User: The target is an HNH endonuclease: MRIRSKKYLQTLRGAPCLVCGYGAEAHHIMFAEPNAMGMKVGDNWCVPLCHSCHMKLHHFGDERTWWDLEGIDPKEWAKKNWEKFNG

The starting design is a 90-residue minibinder: MSEEELRRAEREVEEAARELGDAALEAFLRREDPEEVRERVYEEFRNLIRRKLAEFAGDPEKRERLREALFREAAALFDVVRRLERRLAQ

Computed backbone of the complex, before any changes:
Amino acid sequence: MRIRSKKYLQTLRGAPCLVCGYGAEAHHIMFAEPNAMGMKVGDNWCVPLCHSCHMKLHHFGDERTWWDLEGIDPKEWAKKNWEKFNG
Amino acid sequence: MSEEELRRAEREVEEAARELGDAALEAFLRREDPEEVRERVYEEFRNLIRRKLAEFAGDPEKRERLREALFREAAALFDVVRRLERRLAQ
């Protein structure tokens, strides 16, 4: 069962973007869980990413490589942040 | 880290990207599974990214300049791989 939490997502909105520090949106890490028919990535696998950086990621076209280029491990950040919220 | 070390790293990145593009072409011509070719090439370049950025961990200014070069080369390589896939793998 994949986690859905509007409350958690709200905590990420306006938080500092992991890349640039400006006000962010909640971004689901699309490679954090296996692709399953009709199943979306859980809300626990979100990171704060501003609109501009999200558009750069989207234009680049490969999310895994993009995060490596930014020097950020988004799954580790998401895991730690969810544990703080849920714990 | 010296300017010369950064130039060498940039040249190594450029050459590695070229070699990966050539390897992708050969794999597509051999009719290897296109998804497997793409994933292998991308993973090898990601390994290069991680190694190169780690080499400059103690010099943030040069690490940032190298990151910019890696962005350029990744975008170019991945575009080449996608174009080859469309042309050769149907």

Where do they meet?

Expert: Binder helices 2 and 3 cover a target patch that combines hydrophobic Phe60, Trp66 and Leu69 with acidic Asp62, Asp68 and Glu70, alongside Arg64 and Thr65. All structures and binding outcomes here are computed predictions, not measurements.

User: The first trial is Phe71→Tyr, in binder helix 3. The phenylalanine rests against target Phe60, Trp66, Leu69 and Glu70. What is the expected effect on binding?

Expert: Likely improved, so this becomes the incumbent, the best design so far and the base for further mutations. Tyr71 keeps its packing with target Phe60 and Leu69 only. It adds a hydroxyl to the aromatic ring, but the contacts don't explain the gain.

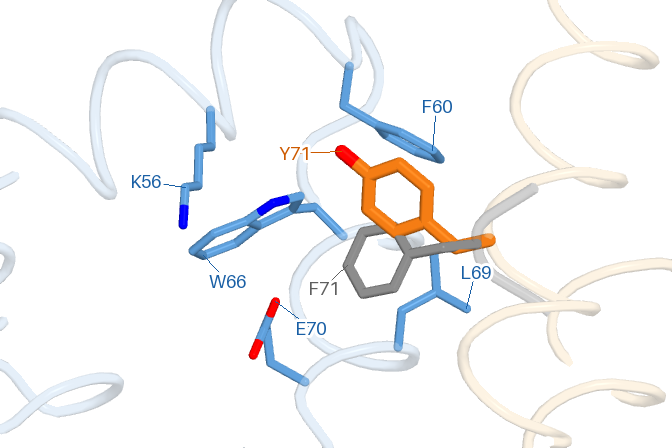
Phe71→Tyr, with the old side chain gray, the new one orange, and target Lys56, Phe60, Trp66, Leu69 and Glu70 blue. Dashes in these pictures mark polar contacts in a single prediction; only those that persist from model to model count as bonds in the text.

User: In Ile49→Asn + Tyr71→Ile, the helix 2 isoleucine starts against target Asp68 and Leu69, and the tyrosine against target Phe60 and Leu69. True or false: the variant binds less well than the incumbent.

Expert: True, it is predicted to bind far less well, and has no reliable placement. Both mutations may strip hydrophobic cover from target Leu69, though their effects can't be separated.

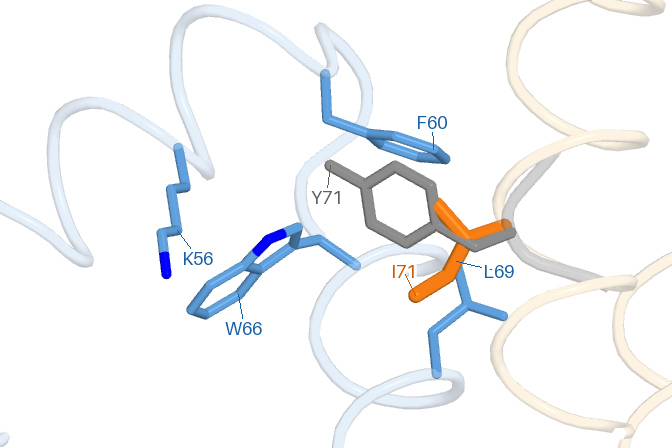
Tyr71→Ile overlaid on the earlier pose, with target Lys56, Phe60, Trp66 and Leu69.

User: Tyr42→Leu changes a helix 2 residue lying against target Asp62. Stronger or weaker?

Expert: Neither; predicted binding is about equal, and the incumbent stays. Leu42 still touches target Asp62, suggesting that this contact needs no ring. Binder Phe78 meanwhile trades target Phe60 and Thr65 for Gly61.

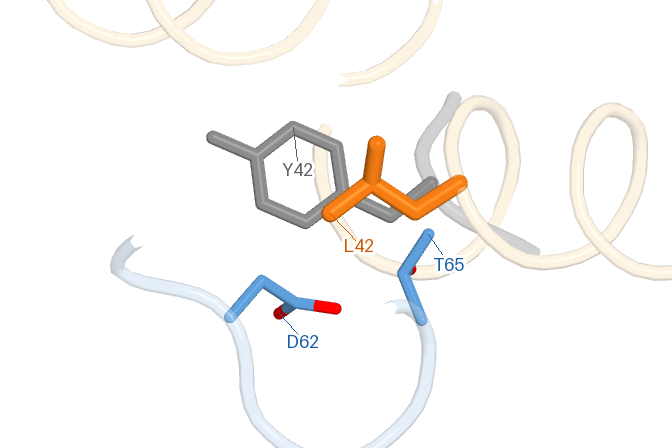
Tyr42→Leu beside target Asp62 and Thr65.

User: Ile49→Met replaces the side chain touching target Asp68 and Leu69. Does binding go down?

Expert: Yes, predicted binding drops sharply, with no dependable docking. Methionine is also hydrophobic, so isoleucine's compact, branched shape probably matters here.

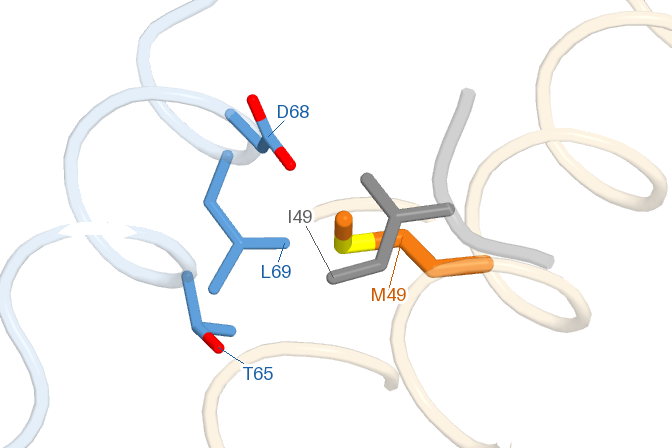
Ile49→Met with target Thr65, Asp68 and Leu69.

User: Binder Arg50, in helix 2, lies against target Asp68 and forms a salt bridge with it. What is expected of Arg50→Ile?

Expert: Binding is likely much impaired. The complex is too uncertain to show new contacts, but isoleucine cannot pair with a carboxylate, which plausibly accounts for the loss.

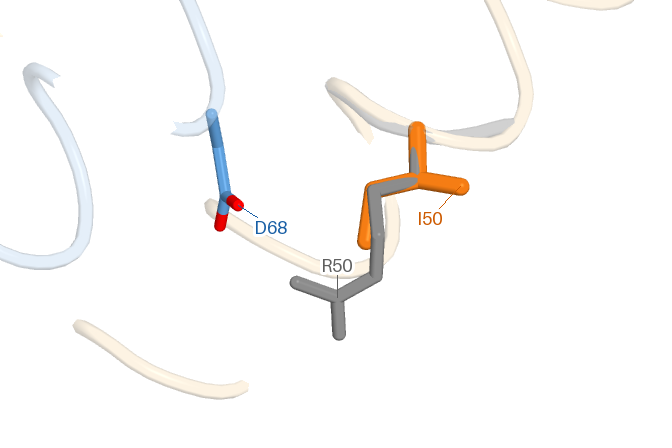
Arg50→Ile with target Asp68.

User: Ala74, in binder helix 3, touches target Phe60. True or false: Ala74→Phe weakens binding.

Expert: False; it is modelled to bind about as well, and is not kept. Phe74 reaches target Phe60, Asp62 and Thr65. However, binder Tyr42 loses target Asp62, and binder Phe78 leaves target Phe60 and Asp62 for Gly61. The larger ring seems mostly to take over its neighbours' contacts.

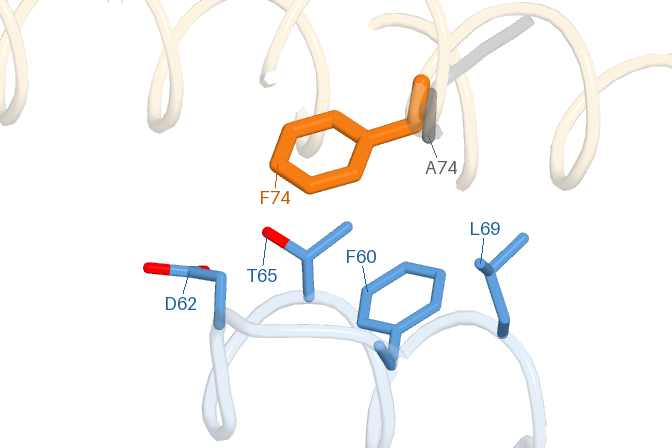
Ala74→Phe with target Phe60, Asp62, Thr65 and Leu69.

User: Tyr42→Arg puts a positive charge where the tyrosine meets target Asp62. Is binding stronger or weaker?

Expert: Weaker, by prediction, and no trustworthy pose emerges to explain it. A nearby acid apparently does not guarantee a useful salt bridge.

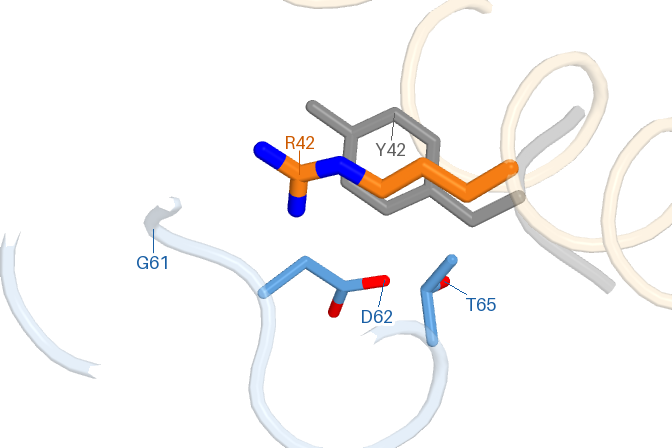
Tyr42→Arg with target Gly61, Asp62 and Thr65.

User: In the incumbent, Arg67 of helix 3 leans on target Leu69 and pairs with target Glu70. Does binding fall after Arg67→Leu?

Expert: Yes, it is expected to fall steeply, and the binder's position becomes uncertain. Leucine could offer packing, but probably lacks the reach and polar tip this spot favors.

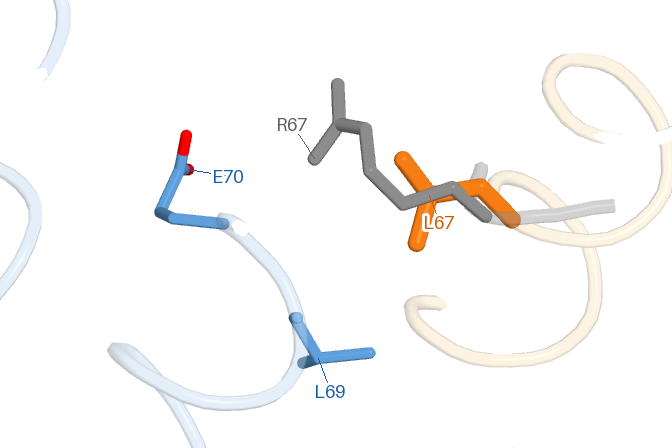
Arg67→Leu with target Leu69 and Glu70.

User: Binder Leu70, in helix 3, only grazes target Leu69. How should Leu70→Phe compare with the incumbent?

Expert: Likely impaired. Phe70 does settle against target Leu69, so the contacts leave the decline unexplained. More contact need not mean a better design.

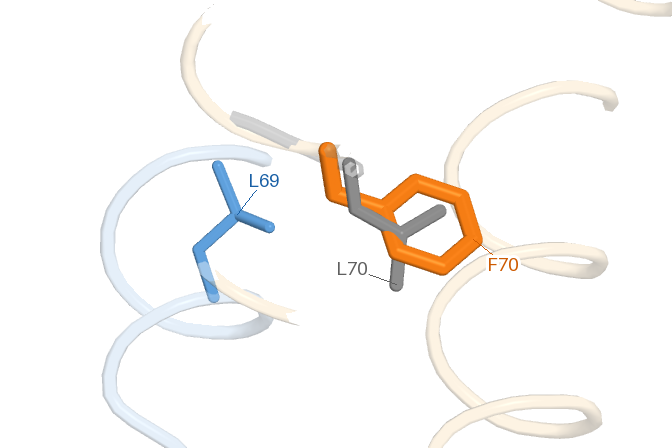
Leu70→Phe with target Leu69.

User: Phe78→Val shrinks a helix 3 residue that covers target Phe60, Asp62 and Thr65. True or false: the binder no longer binds as well.

Expert: False; it is predicted to bind better and becomes the incumbent. Val78 sits against target Phe60 and Gly61, while binder Ile49 loses touch with target Asp68. A small hydrophobic group may fit this target loop more comfortably.

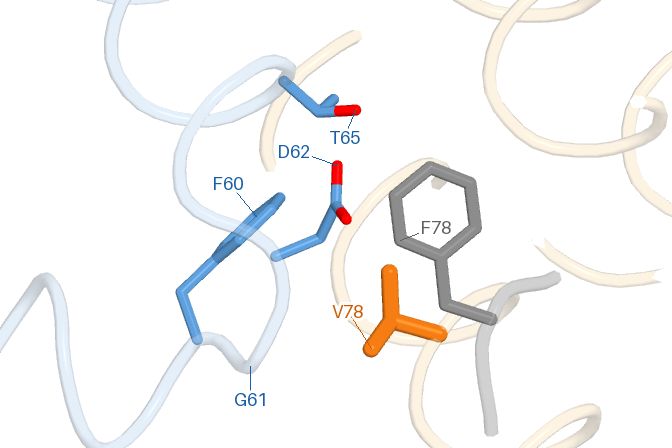
Phe78→Val with target Phe60, Gly61, Asp62 and Thr65.

User: Take Arg46→Lys + Leu70→Phe. Arg46, in helix 2, forms salt bridges with target Asp62 and Asp68, hydrogen-bonds to target Thr65 and lies against like-charged target Arg64. Leu70 brushes target Leu69. Stronger or weaker?

Expert: Far weaker in the prediction, with no credible docking. Lysine keeps the charge but probably cannot serve several partners as arginine's broad guanidinium group does. Leu70→Phe is unfavorable in the earlier background, so lysine cannot take all the blame.

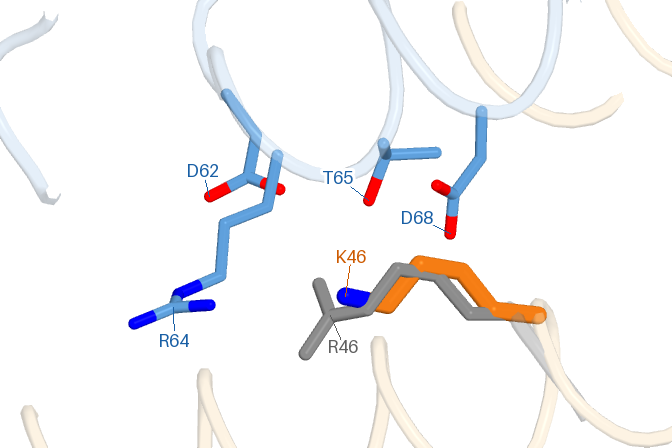
Arg46→Lys overlaid on the earlier pose, with target Asp62, Arg64, Thr65 and Asp68.

User: Arg46→Ser + Arg67→Phe changes that same network around target Asp62, Thr65 and Asp68, plus Arg67's current hydrogen bond to the backbone of target Leu69. Does binding go down?

Expert: Yes, computed binding goes far down, and the pose is unresolved. Serine is short and uncharged, and phenylalanine's ring cannot donate that hydrogen bond. Either or both could be responsible.

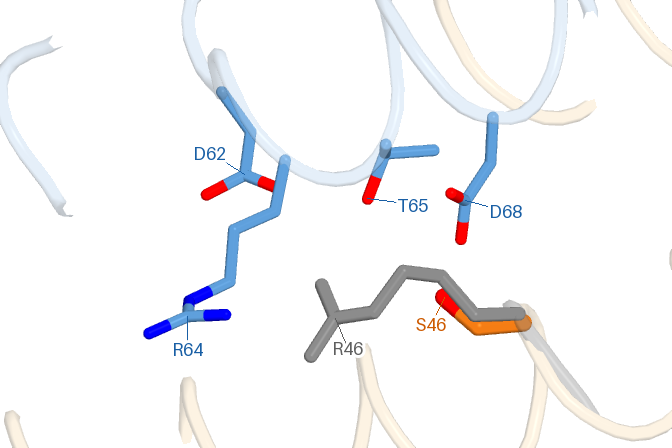
Arg46→Ser overlaid on the earlier pose, with target Asp62, Arg64, Thr65 and Asp68.

User: What is expected from Tyr42→Gln + Arg67→His? The tyrosine touches target Asp62, and the arginine bonds to target Leu69's backbone.

Expert: Binding is likely impaired. Yet Gln42 keeps target Asp62 and adds a hydrogen bond to target Thr65, while His67 retains the backbone bond. These contacts don't account for the result, although losing positive charge near target Glu70 might contribute.

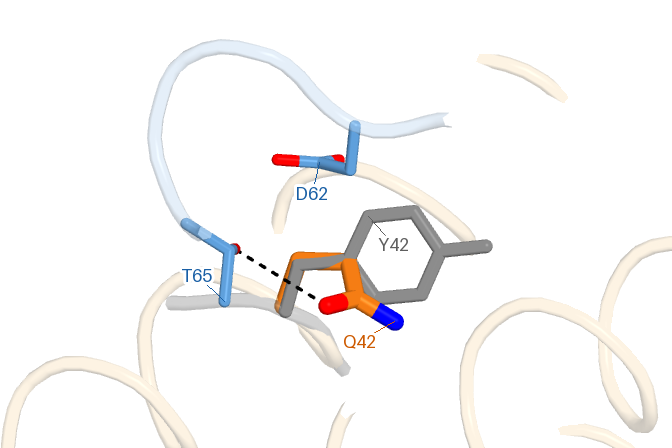
Tyr42→Gln with target Asp62 and Thr65.

User: True or false: Arg67→Asp, replacing the hydrogen-bond donor to target Leu69's backbone, leaves the binder worse off.

Expert: True, it is predicted to bind much less well, without a convincing placement. Aspartate cannot donate that bond and may be repelled by target Glu70.

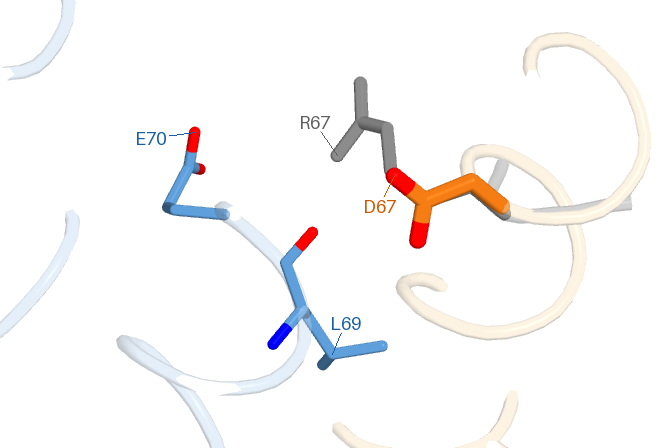
Arg67→Asp overlaid on the earlier pose, with target Leu69 and Glu70.

User: Tyr42→Leu returns, now with binder Val78 present. The tyrosine still rests on target Asp62. Stronger or weaker?

Expert: Stronger, as modelled, making this the incumbent. Leu42 keeps the contact, binder Arg38 gains a salt bridge to target Asp62, and binder Ile49 and Arg50 close against target Asp68. Binder Tyr71 loses a hydrogen bond it makes to target Trp66 in the previous incumbent. Leucine may leave room for Arg38, and since the same mutation is neutral alongside Phe78, its benefit appears to depend on Val78.

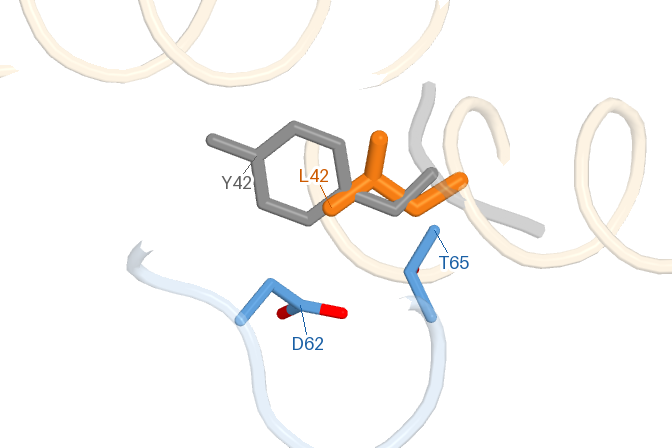
Tyr42→Leu with target Asp62 and Thr65.

User: Binder Lys62, in helix 3, has no consistent target contact. Does binding drop with Lys62→Leu?

Expert: No, it is expected to stay about level, and the incumbent stands. Leucine makes no lasting contact either, presumably why the swap matters little.

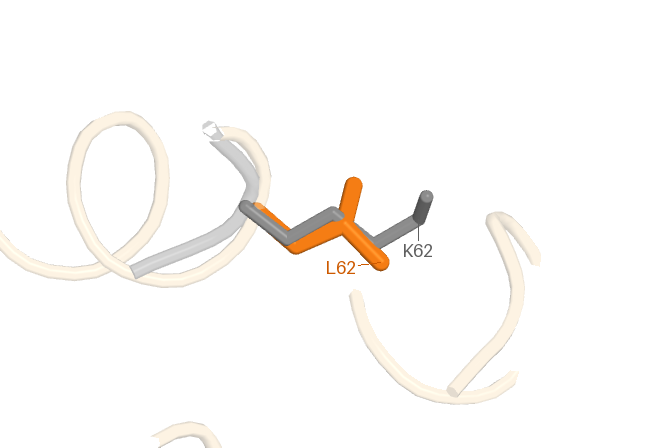
Lys62→Leu, with no target residue close enough to draw.

User: In Arg46→Lys + Leu53→Tyr, the arginine engages target Asp62, Arg64, Thr65 and Asp68, while the helix 2 leucine skims target Asp68 and Leu69. What is the expected outcome?

Expert: Likely severely impaired, with no reliable complex. Lysine may again disrupt the polar network, or tyrosine may crowd the interface edge. Neither mutation is tested alone.

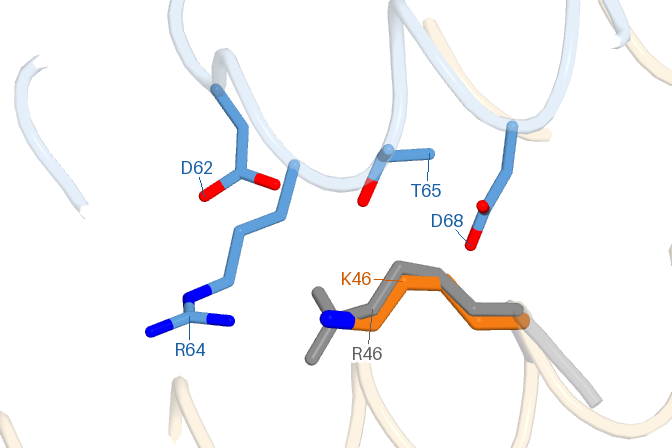
Arg46→Lys with target Asp62, Arg64, Thr65 and Asp68.

User: Arg8→Glu + Leu66→Ile alters binder helices 1 and 3, where neither residue steadily touches the target. True or false: this binds less well than the incumbent.

Expert: False; predicted binding improves, and both mutations are kept. Neither new residue has a steady target contact. Elsewhere, binder Tyr71 regains its hydrogen bond to target Trp66, and binder Arg67 exchanges its bond to target Leu69's backbone for a salt bridge with target Glu70. The effect is presumably indirect and can't be assigned to either mutation.

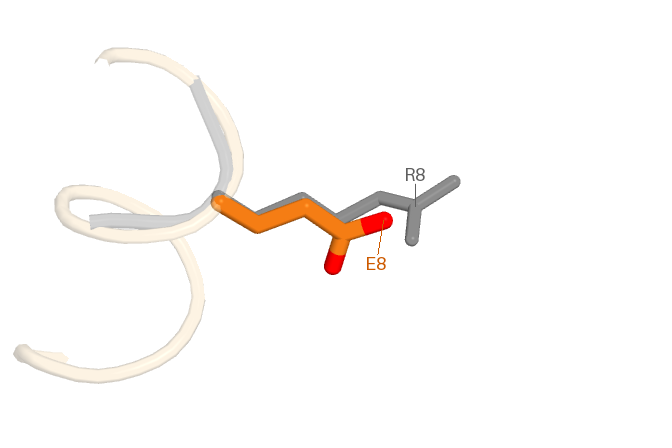
Arg8→Glu, with no target residue close enough to draw.

User: Leu25→Tyr changes a helix 1 residue with no regular target contact. Stronger or weaker?

Expert: Neither; computed binding is about equal, so leucine stays. Tyrosine also finds no steady partner on the target, which probably explains the indifference.

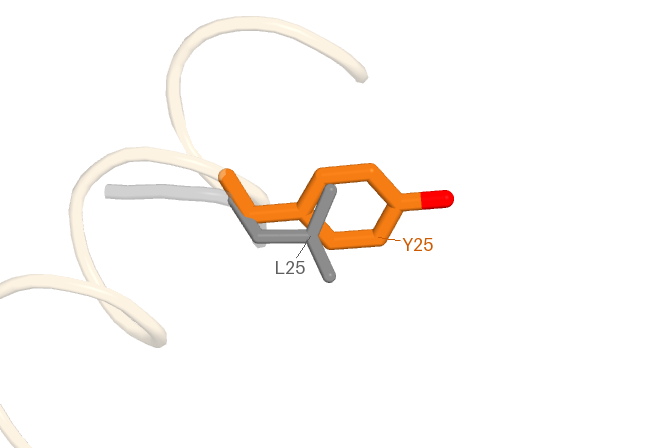
Leu25→Tyr, with no target residue close enough to draw.

User: Which design is best overall?

Expert: The incumbent, carrying Arg8→Glu + Tyr42→Leu + Leu66→Ile + Phe71→Tyr + Phe78→Val. It is predicted to bind far better than the start, with a confidently modelled interface.

Its sequence is: MSEEELREAEREVEEAARELGDAALEAFLRREDPEEVRERVLEEFRNLIRRKLAEFAGDPEKRERIREALYREAAALVDVVRRLERRLAQ

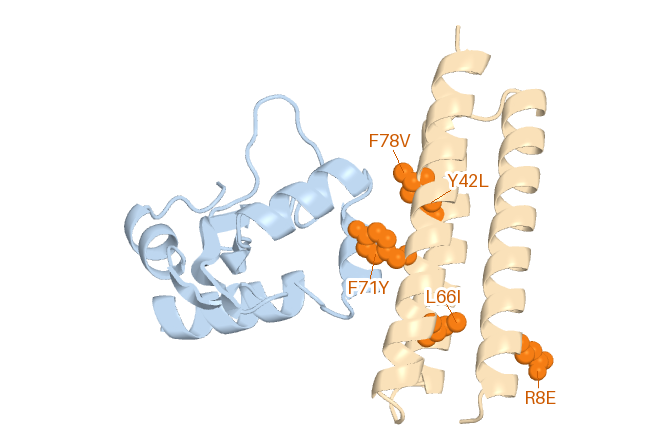
The final complex, with the target pale blue, the binder pale orange and side chains that differ from the start as orange spheres.

User: What does this target want from a binder?

Expert: The predictions favor arginines facing its acids: binder Arg38 and Arg46 at target Asp62, Arg50 at target Asp68, and Arg67 at target Glu70. Every variant replacing Arg46, Arg50 or Arg67 fares worse, although Arg46 is never changed alone.

They also favor closely fitted hydrophobic side chains. Branched Ile49 sits on target Leu69, while Tyr71 spans target Phe60, Trp66 and Leu69 and hydrogen-bonds to the tryptophan. Small Ala74, Ala75 and Val78 surround target Phe60, and with Val78 present, leucine suits binder position 42.

As single mutations in the binder, they argue against methionine at 49, isoleucine at 50, leucine or aspartate at 67, arginine at 42 and phenylalanine at 70. Extra bulk at 74 brings no predicted gain. Shape and well-placed charge appear to count for more than side-chain size.